Target: Vesicle-associated membrane protein 7-like, from Euteleostomi: MAILFAVVARSCTILAKHAWCGGNFLEVTEQILAKIPSENNKLTYSHGSYLFHYICHDRIIYLCITDDDFERSRAFSFLGEVKKRFQTTYGSRAQTALPYAMKSEFPSTLMAQM

Starting binder, a 77-residue minibinder and the first reference: NHPSASERAKIKIKIKILKKMESQVEKILKRYQRKKAAAEAAGKSKSEIEELSEIVQELKQILFKIQIELIFARMAL

Computed backbone of the complex, before any changes:
Amino acid sequence: MAILFAVVARSCTILAKHAWCGGNFLEVTEQILAKIPSENNKLTYSHGSYLFHYICHDRIIYLCITDDDFERSRAFSFLGEVKKRFQTTYGSRAQTALPYAMKSEFPSTLMAQM
Amino acid sequence: NHPSASERAKIKIKIKILKKMESQVEKILKRYQRKKAAAEAAGKSKSEIEELSEIVQELKQILFKIQIELIFARMAL
């Protein structure tokens, strides 16, 4: 019952990512990001033994992958906190950031909140 | 662990079905997007435009789910 992978992206451009396990979630996440509609939305998608949760807000996507028994409300609370900290730290810079410009700024402090 | 020839054949059939569903949903989505745009241009009621907006949003969610299933099916080949 865990969060396995998380990403912050603008459209399909990954701004930050983190993996809590050794699974290869990056490739599938990149493909999923390309399909997420641009409108503000929250959604959970179930596939296999995993849940995929995302919040899209102002074209920034906050996505995480969890075990299938991880509570949906806890996943969205986590994503809400990621979004809040991301907005506080980067604000308008997130809308113009170059790819991977923020990957070293998705800090282990986000891991500590888990 | 690679799928057997029999398993790959089943996955390919699933992909064909999903691609057909994707095309059908895309056509329906485009139709409702045009209906919503026309309603906005004609100055239709807020309630009427909101109803069309809800249909468009539901169709986008259906399309997204189909596209995610395609991603996973292709990865399984």
């Amino acid at each position: 019952m865990a969060i396995l992978f998380a990403v912050v992206a603008r459209s399909c451009t990954i701004l930050a990512k983190h993996a809590w396990c050794g699974g290869n979630f990056l490739e599938v996440t990149e493909q999923i990001l390309a399909k997420i509609p641009s409108e503000n939305n929250k959604l959970t998608y179930s596939h296999g033994s995993y849940l995929f949760h995302y919040i899209c807000h102002d074209r920034i996507i906050y996505l995480c992958i969890t075990d299938d028994d991880f509570e949906r409300s806890r996943a969205f609370s986590f994503l809400g906190e990621v979004k809040k900290r991301f907005q506080t730290t980067y604000g308008s810079r997130a809308q113009t950031a170059l790819p991977y410009a923020m990957k070293s700024e998705f800090p282990s402090t986000l891991m500590a909140q888990m | 662990n690679h799928p057997s020839a029999s398993e790959r054949a089943k996955i390919k059939i699933k992909i064909k079905i999903l691609k057909k569903m994707e095309s059908q949903v895309e056509k329906i989505l485009k139709r409702y997007q045009r209906k919503k745009a026309a309603a906005e241009a004609a100055g239709k009621s807020k309630s009427e435009i909101e109803e069309l907006s809800e249909i468009v949003q539901e169709l986008k969610q259906i399309l997204f789910k189909i596209q995610i299933e395609l991603i996973f099916a292709r990865m399984a080949l």

Structures and outcomes here are computed, not measured: each effect on binding is a presumably reasonable guess by a model that predicts structures.

## Candidate 1: Q61D + M75R

In the binder's helix 2, Q61 packs on the target's L43, and M75 packs on the target's V28. What happens when both become charged?

Result: The candidate is predicted to stabilize the complex, and both mutations enter the reference. D61 keeps L43 and adds an H-bond to N41. R75 keeps V28 and adds a salt bridge with E27 and an H-bond to Q31. Opposite charges at R75 and E27 probably help, though the pair doesn't separate the two contributions.

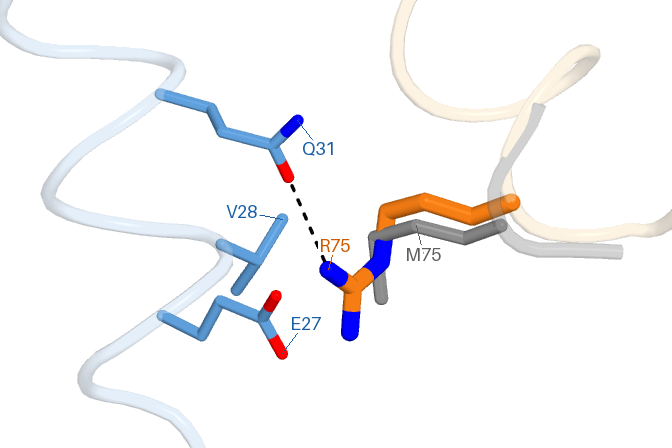
M75R beside the target's E27, V28 and Q31, with the old side chain gray, the new one orange and the target blue. In every panel, a dashed line is a polar contact in that particular model; a bond that most other predictions lack is treated as absent in the text.

## Candidate 2: K65Q + I68E

The binder's K65 packs on the target's L43 and Y45; I68, also in helix 2, packs on I32, K35 and Y45. Can both side chains be exchanged for these polar ones?

Result: The modelled interface deteriorates severely, so the reference stands. The model finds no placement it trusts, leaving no new contacts to read. A likely reason is that E68 puts a charge where a greasy side chain met I32, but K65Q may share the blame.

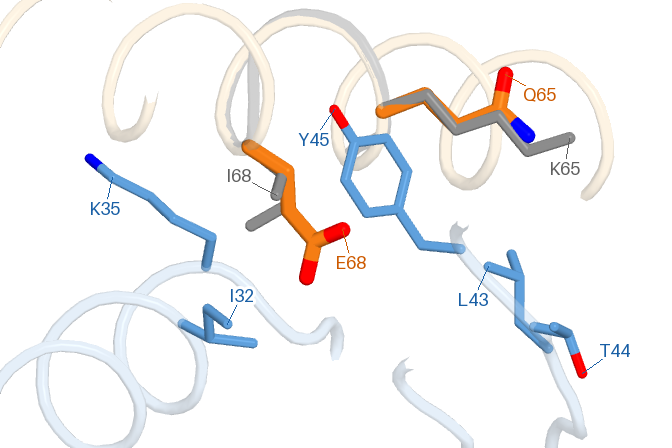
K65Q and I68E laid onto the reference's pose, near the target's I32, K35, L43, T44 and Y45.

## Candidate 3: I71V + F72A

I71 packs on the target's Q31 and K35, while its helix 2 neighbor F72 packs on V28, Y45, H47 and F52. How much does trimming both matter?

Result: A great deal: the candidate is predicted to destabilize the complex strongly, and it is dropped. No reliable pose remains. Alanine has neither the bulk nor the aromatic ring of F72, which probably costs more than the small trim at I71, though the two aren't tested apart.

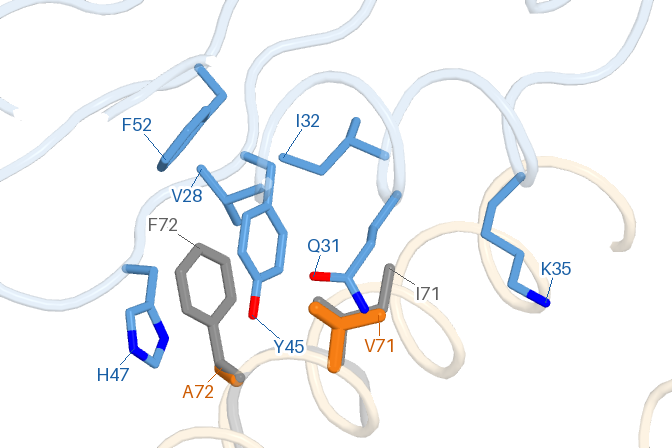
I71V and F72A laid onto the reference's pose, near the target's V28, Q31, I32, K35, Y45, H47 and F52.

## Candidate 4: E69S + R75Y

The binder's E69 packs on and H-bonds to the target's Y45. R75 holds its salt bridge with E27, its H-bond to Q31 and its packing on V28. Can uncharged side chains take over?

Result: The complex is predicted to be greatly destabilized, and the reference is unchanged. The model can't place this version convincingly. Tyrosine can't form a salt bridge with E27, which may explain part of the loss; the share due to E69S is unknown.

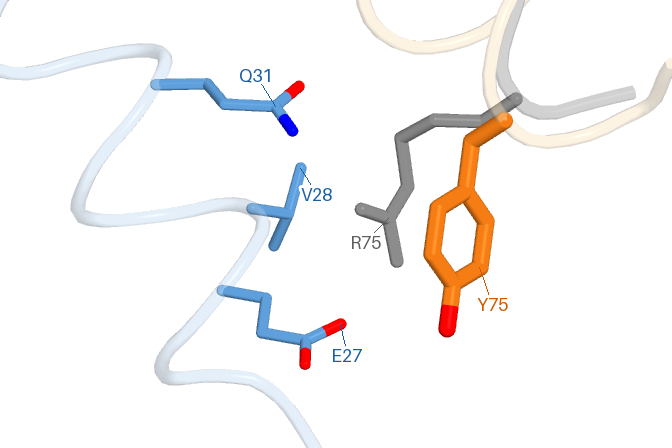
R75Y beside the target's E27, V28 and Q31.

## Candidate 5: F72Y + R75N

Here F72, packed on the target's V28, Y45, H47 and F52, gains a hydroxyl, and R75, bound to E27 and Q31 and packed on V28, becomes a shorter neutral residue. Is this gentler pair tolerated?

Result: Not fully; the modelled interface deteriorates, though less drastically than in the previous candidate, and neither mutation is kept. Y72 holds V28 and H47 but loses Y45 and F52. N75 keeps only the H-bond to Q31. Elsewhere, E69 gains an H-bond to H47 and I68 loses K35. Losing the charge pair with E27 is one plausible cause, and the poorer packing at 72 is another.

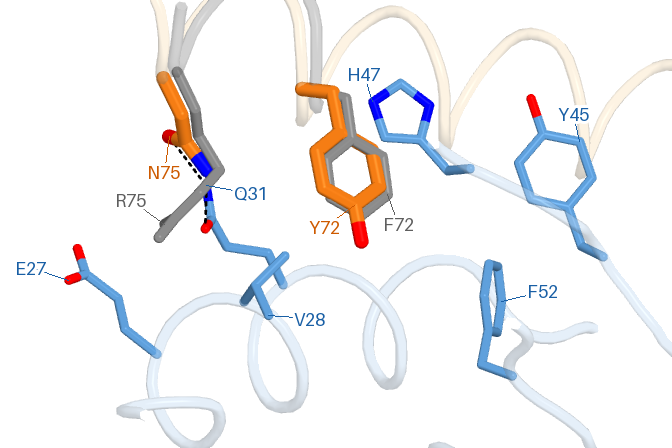
F72Y and R75N beside the target's E27, V28, Q31, Y45, H47 and F52.

## Candidate 6: F64W + I71E

The binder's F64 packs on the target's I32, K35, I36, L43 and Y54, and I71 packs on Q31 and K35. Does a larger ring at 64, with a charge at 71, suit this surface?

Result: The candidate is predicted to destabilize the complex by a wide margin, so the reference stays. No dependable pose emerges. Tryptophan may simply be too large for the site, but E71 could equally be responsible.

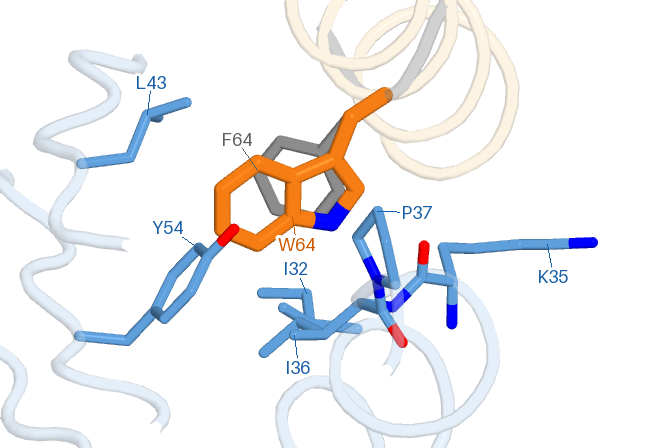
F64W laid onto the reference's pose, near the target's I32, K35, I36, P37, L43 and Y54.

## Candidate 7: K60S + F64T

K60, in the binder's helix 2, packs on and forms a salt bridge with the target's E39. F64 has the five contacts just described. What if both become small and polar?

Result: The modelled interface improves, and both mutations are carried forward. Yet the contacts look poorer: S60 only grazes P37, T64 packs on just P37 and L43, I68 loses K35, and E69 loses its H-bond to Y45. The one gain is F72 packing on I32. The contact changes don't explain the improvement.

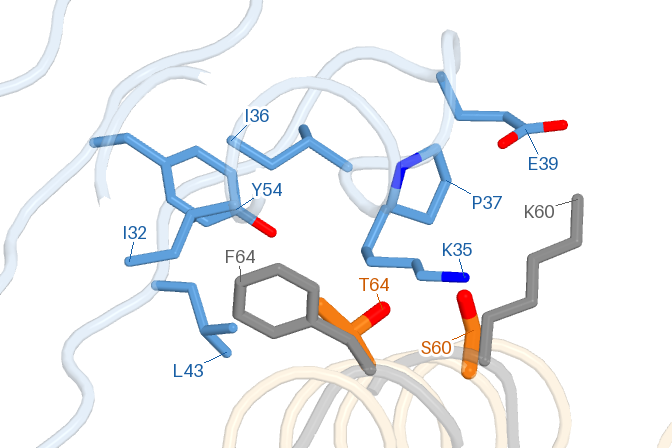
K60S and F64T beside the target's I32, K35, I36, P37, E39, L43 and Y54.

## Candidate 8: D61T + I68M

D61 H-bonds to the target's N41 and packs on L43; I68 now packs on I32 and Y45. Will a neutral residue at 61 and a flexible one at 68 serve as well?

Result: Far from it: the complex is predicted to be strongly destabilized, and the reference is kept. With no credible pose, the fate of the N41 H-bond can't be read. Threonine's lack of charge may matter, but I68M is an equal suspect.

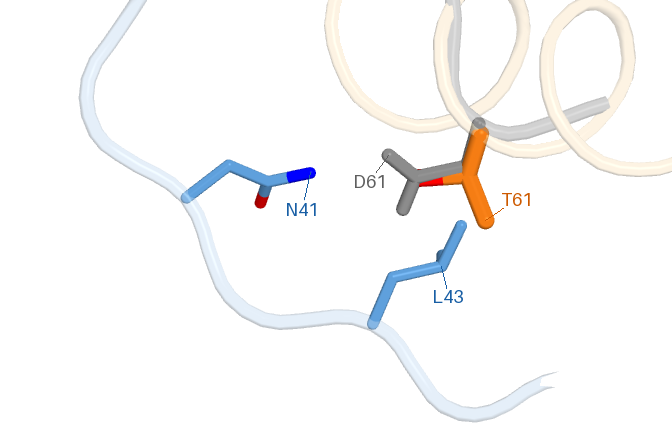
D61T laid onto the reference's pose, near the target's N41 and L43.

## Candidate 9: I68F + E69D

I68 packs on the target's I32 and Y45, and E69 has only slight contact with Y45. What do an aromatic ring and a shorter acid do here?

Result: Together they are predicted to stabilize the complex, and both join the reference. F68 packs on I32, K35, I36, Y45 and Y54. D69 packs on Y45 and H-bonds to it through both its side chain and its backbone. The broader greasy contact of F68 is a likely contributor, with D69 possibly adding to it.

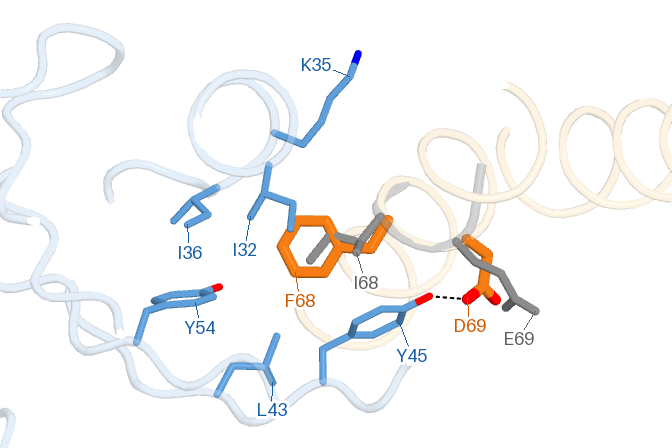
I68F and E69D beside the target's I32, K35, I36, L43, Y45 and Y54.

## Candidate 10: Q33R + Q67K

Q33 lies in the binder's helix 1 without steady target contact; Q67, in helix 2, packs on the target's K35. Can both carry a positive charge?

Result: The modelled interface deteriorates sharply, and the reference stands. The pose is lost. K67 would sit near K35, so repulsion between like charges is a reasonable suspicion, with Q33R not ruled out.

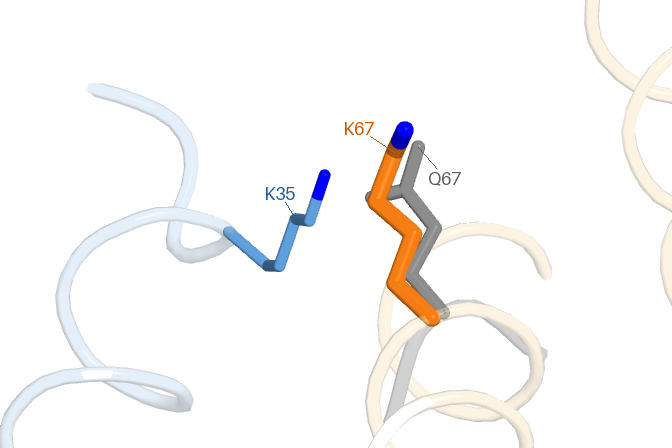
Q67K laid onto the reference's pose, near the target's K35.

## Candidate 11: Q57I + F68G

The binder's Q57 H-bonds to the target's N41, and F68 packs on I32, K35, I36, Y45 and Y54. What if the first turns greasy and the second loses its side chain?

Result: The complex is predicted to be hugely destabilized; neither mutation is kept. No trustworthy pose is left. Glycine can't replace the ring's packing, and isoleucine's side chain can't H-bond to N41, so either could contribute.

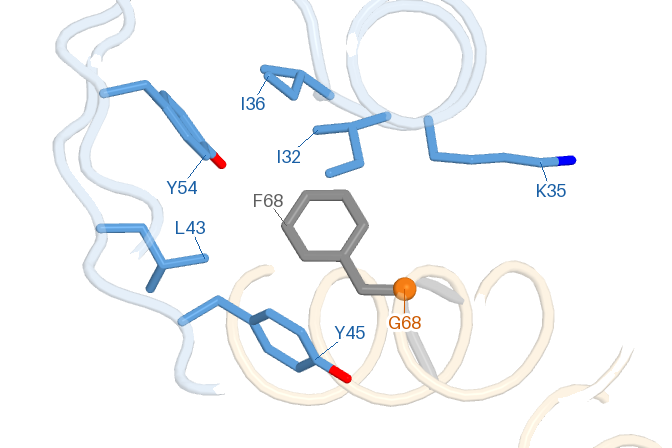
F68G laid onto the reference's pose, near the target's I32, K35, I36, L43, Y45 and Y54.

## Candidate 12: Q67D + D69E

Q67 packs on the target's K35, while D69 packs on and H-bonds to Y45 as before. Does an acid at 67, with a longer acid at 69, change anything?

Result: The predicted stability is essentially unchanged, and the reference is retained. D67 still packs on K35. E69 keeps its packing and an H-bond to Y45 but loses the backbone one. The similar contacts fit the flat outcome.

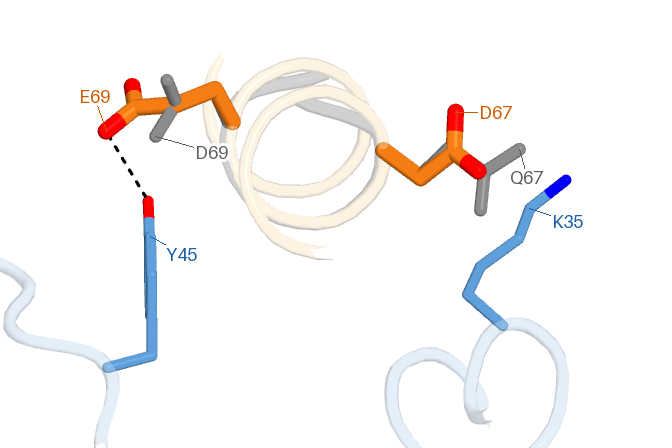
Q67D and D69E beside the target's K35 and Y45.

## Candidate 13: T64D + F72N

T64 packs on the target's P37 and L43; F72 packs on V28, I32, Y45, H47 and F52. Can both become more polar?

Result: The candidate is predicted to destabilize the complex severely, so it goes no further. The model offers no convincing pose. Asparagine is a poor substitute for a ring among greasy and aromatic neighbors, though T64D may also hurt.

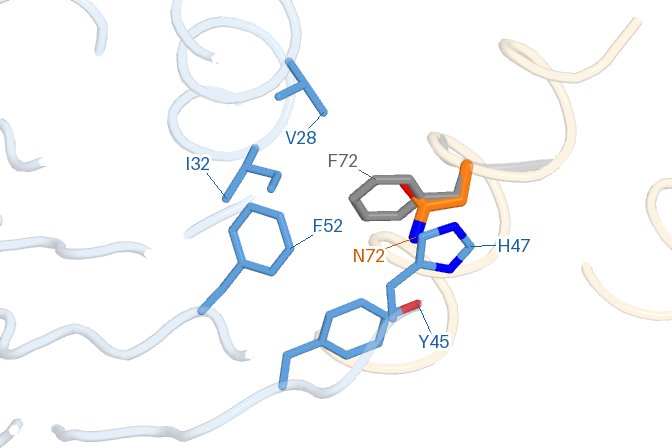
F72N laid onto the reference's pose, near the target's V28, I32, Y45, H47 and F52.

## Candidate 14: F68E + R75W

F68 packs on the target's I32, K35, I36, Y45 and Y54, and R75 pairs with E27, H-bonds to Q31 and packs on V28. What if the ring becomes a charge and the charge a ring?

Result: The modelled interface worsens dramatically, and the reference remains. The pose can't be relied on. Glutamate lacks the greasy surface of F68, and tryptophan lacks the charge to pair with E27; the test can't divide the loss.

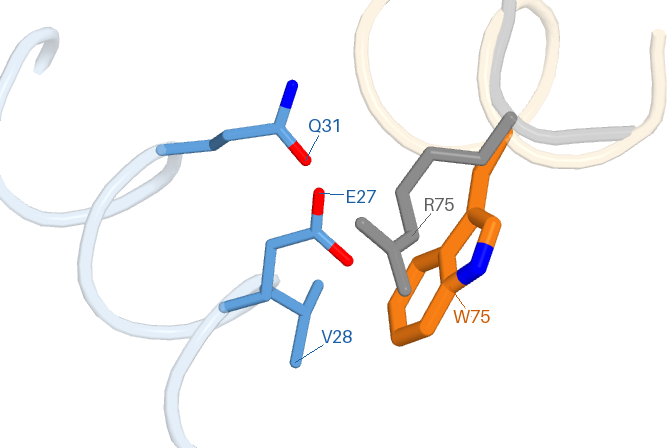
R75W laid onto the reference's pose, near the target's E27, V28 and Q31.

## Candidate 15: F68L + F72L

Both rings, with the same target contacts as above, become leucine. Is greasiness enough without aromaticity?

Result: Apparently not for the pair: the complex is predicted to be destabilized by a large margin, and the reference holds. No solid pose survives. Leucine is greasy but smaller and not aromatic, which probably weakens the packing, at one position or both.

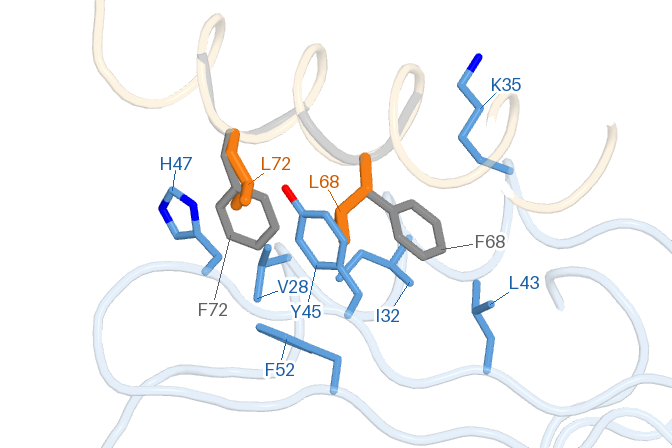
F68L and F72L laid onto the reference's pose, near the target's V28, I32, K35, L43, Y45, H47 and F52.

## Candidate 16: S60D + K65E

S60 scarcely meets the target's P37, while K65 packs on L43 and Y45. Can both positions be acidic?

Result: A strong destabilization is predicted, and both mutations are discarded. D60 packs on P37, but E65 has no steady target contact. Losing the longer lysine's packing is the likelier cause, though S60D isn't cleared.

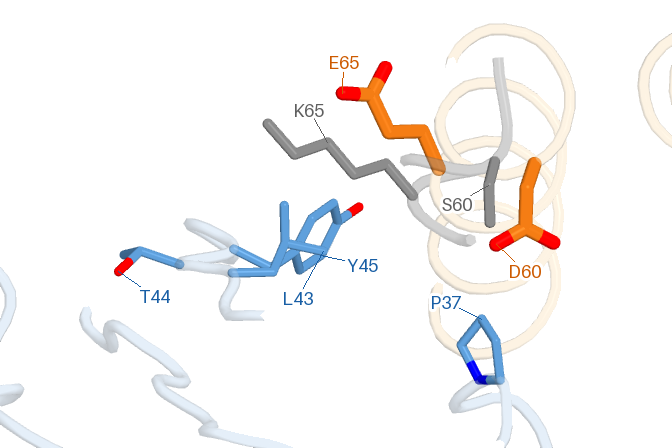
S60D and K65E beside the target's P37, L43, T44 and Y45.

## Candidate 17: K36E + Q67A

K36, in the binder's helix 1, has no steady target contact, and Q67 packs on the target's K35. Does either side chain matter?

Result: The modelled interface holds level, and the reference doesn't change. E36 still lacks steady contact, and A67 still packs on K35, which fits the neutral outcome.

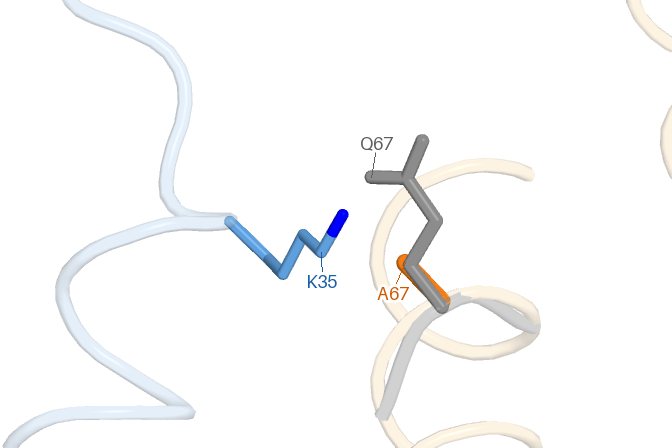
Q67A beside the target's K35.

## Candidate 18: Q57D + F68G

Q57 H-bonds to the target's N41, and F68 keeps its five packing contacts. Does an acid at 57 work alongside glycine at 68?

Result: The complex is predicted to be profoundly destabilized, and the reference stands. Again no pose is reliable. The missing ring at 68 is a plausible cause, as in the Q57I pair, but Q57 changed both times, so neither test isolates F68G.

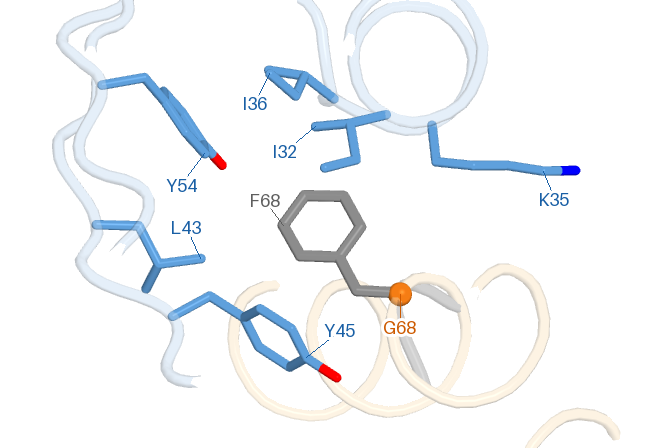
F68G laid onto the reference's pose, near the target's I32, K35, I36, L43, Y45 and Y54.

## What this target wants from a binder

The overall best is the reference left by I68F + E69D, which also carries Q61D, M75R, K60S and F64T. It is predicted to be far more stable in complex than the starting design: NHPSASERAKIKIKIKILKKMESQVEKILKRYQRKKAAAEAAGKSKSEIEELSEIVQELSDILTKIQFDLIFARRAL

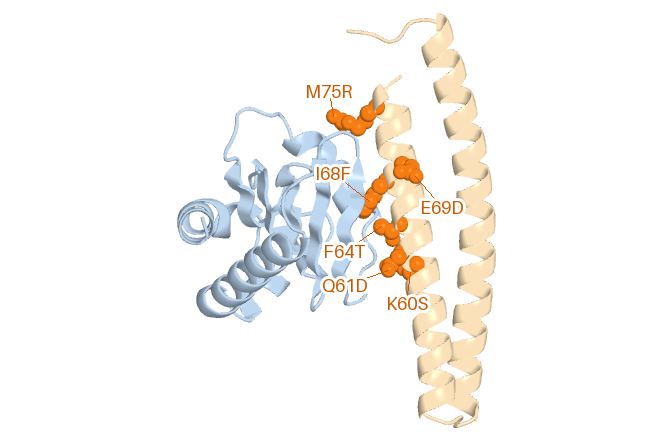
The whole final complex, with the target pale blue, the binder pale orange, and the side chains that differ from the start as orange spheres.

The predictions favor one face of helix 2 carrying the interface. Its center wants phenylalanine at 68 and 72, against the target's I32, Y45 and their neighbors; every replacement tried for F72, even tyrosine, came in a losing pair, as did glycine, glutamate and leucine for F68. Isoleucine is best kept at 71, since valine and glutamate appeared only in losing pairs.

Around that center, the predictions favor arginine at 75, facing E27 and Q31, aspartate at 61 near N41, and an acid at 69 beside Y45. Lysine at 65 looks worth keeping, as does glutamine at 57. Small residues at 60 and 64 accompanied an improvement that the contacts don't explain; tryptophan or aspartate at 64 is best avoided. Position 67 seems tolerant of aspartate or alanine, but lysine facing K35 is a risk.

Almost all of these lessons come from paired mutations, so they are leads for single-mutation tests rather than settled rules.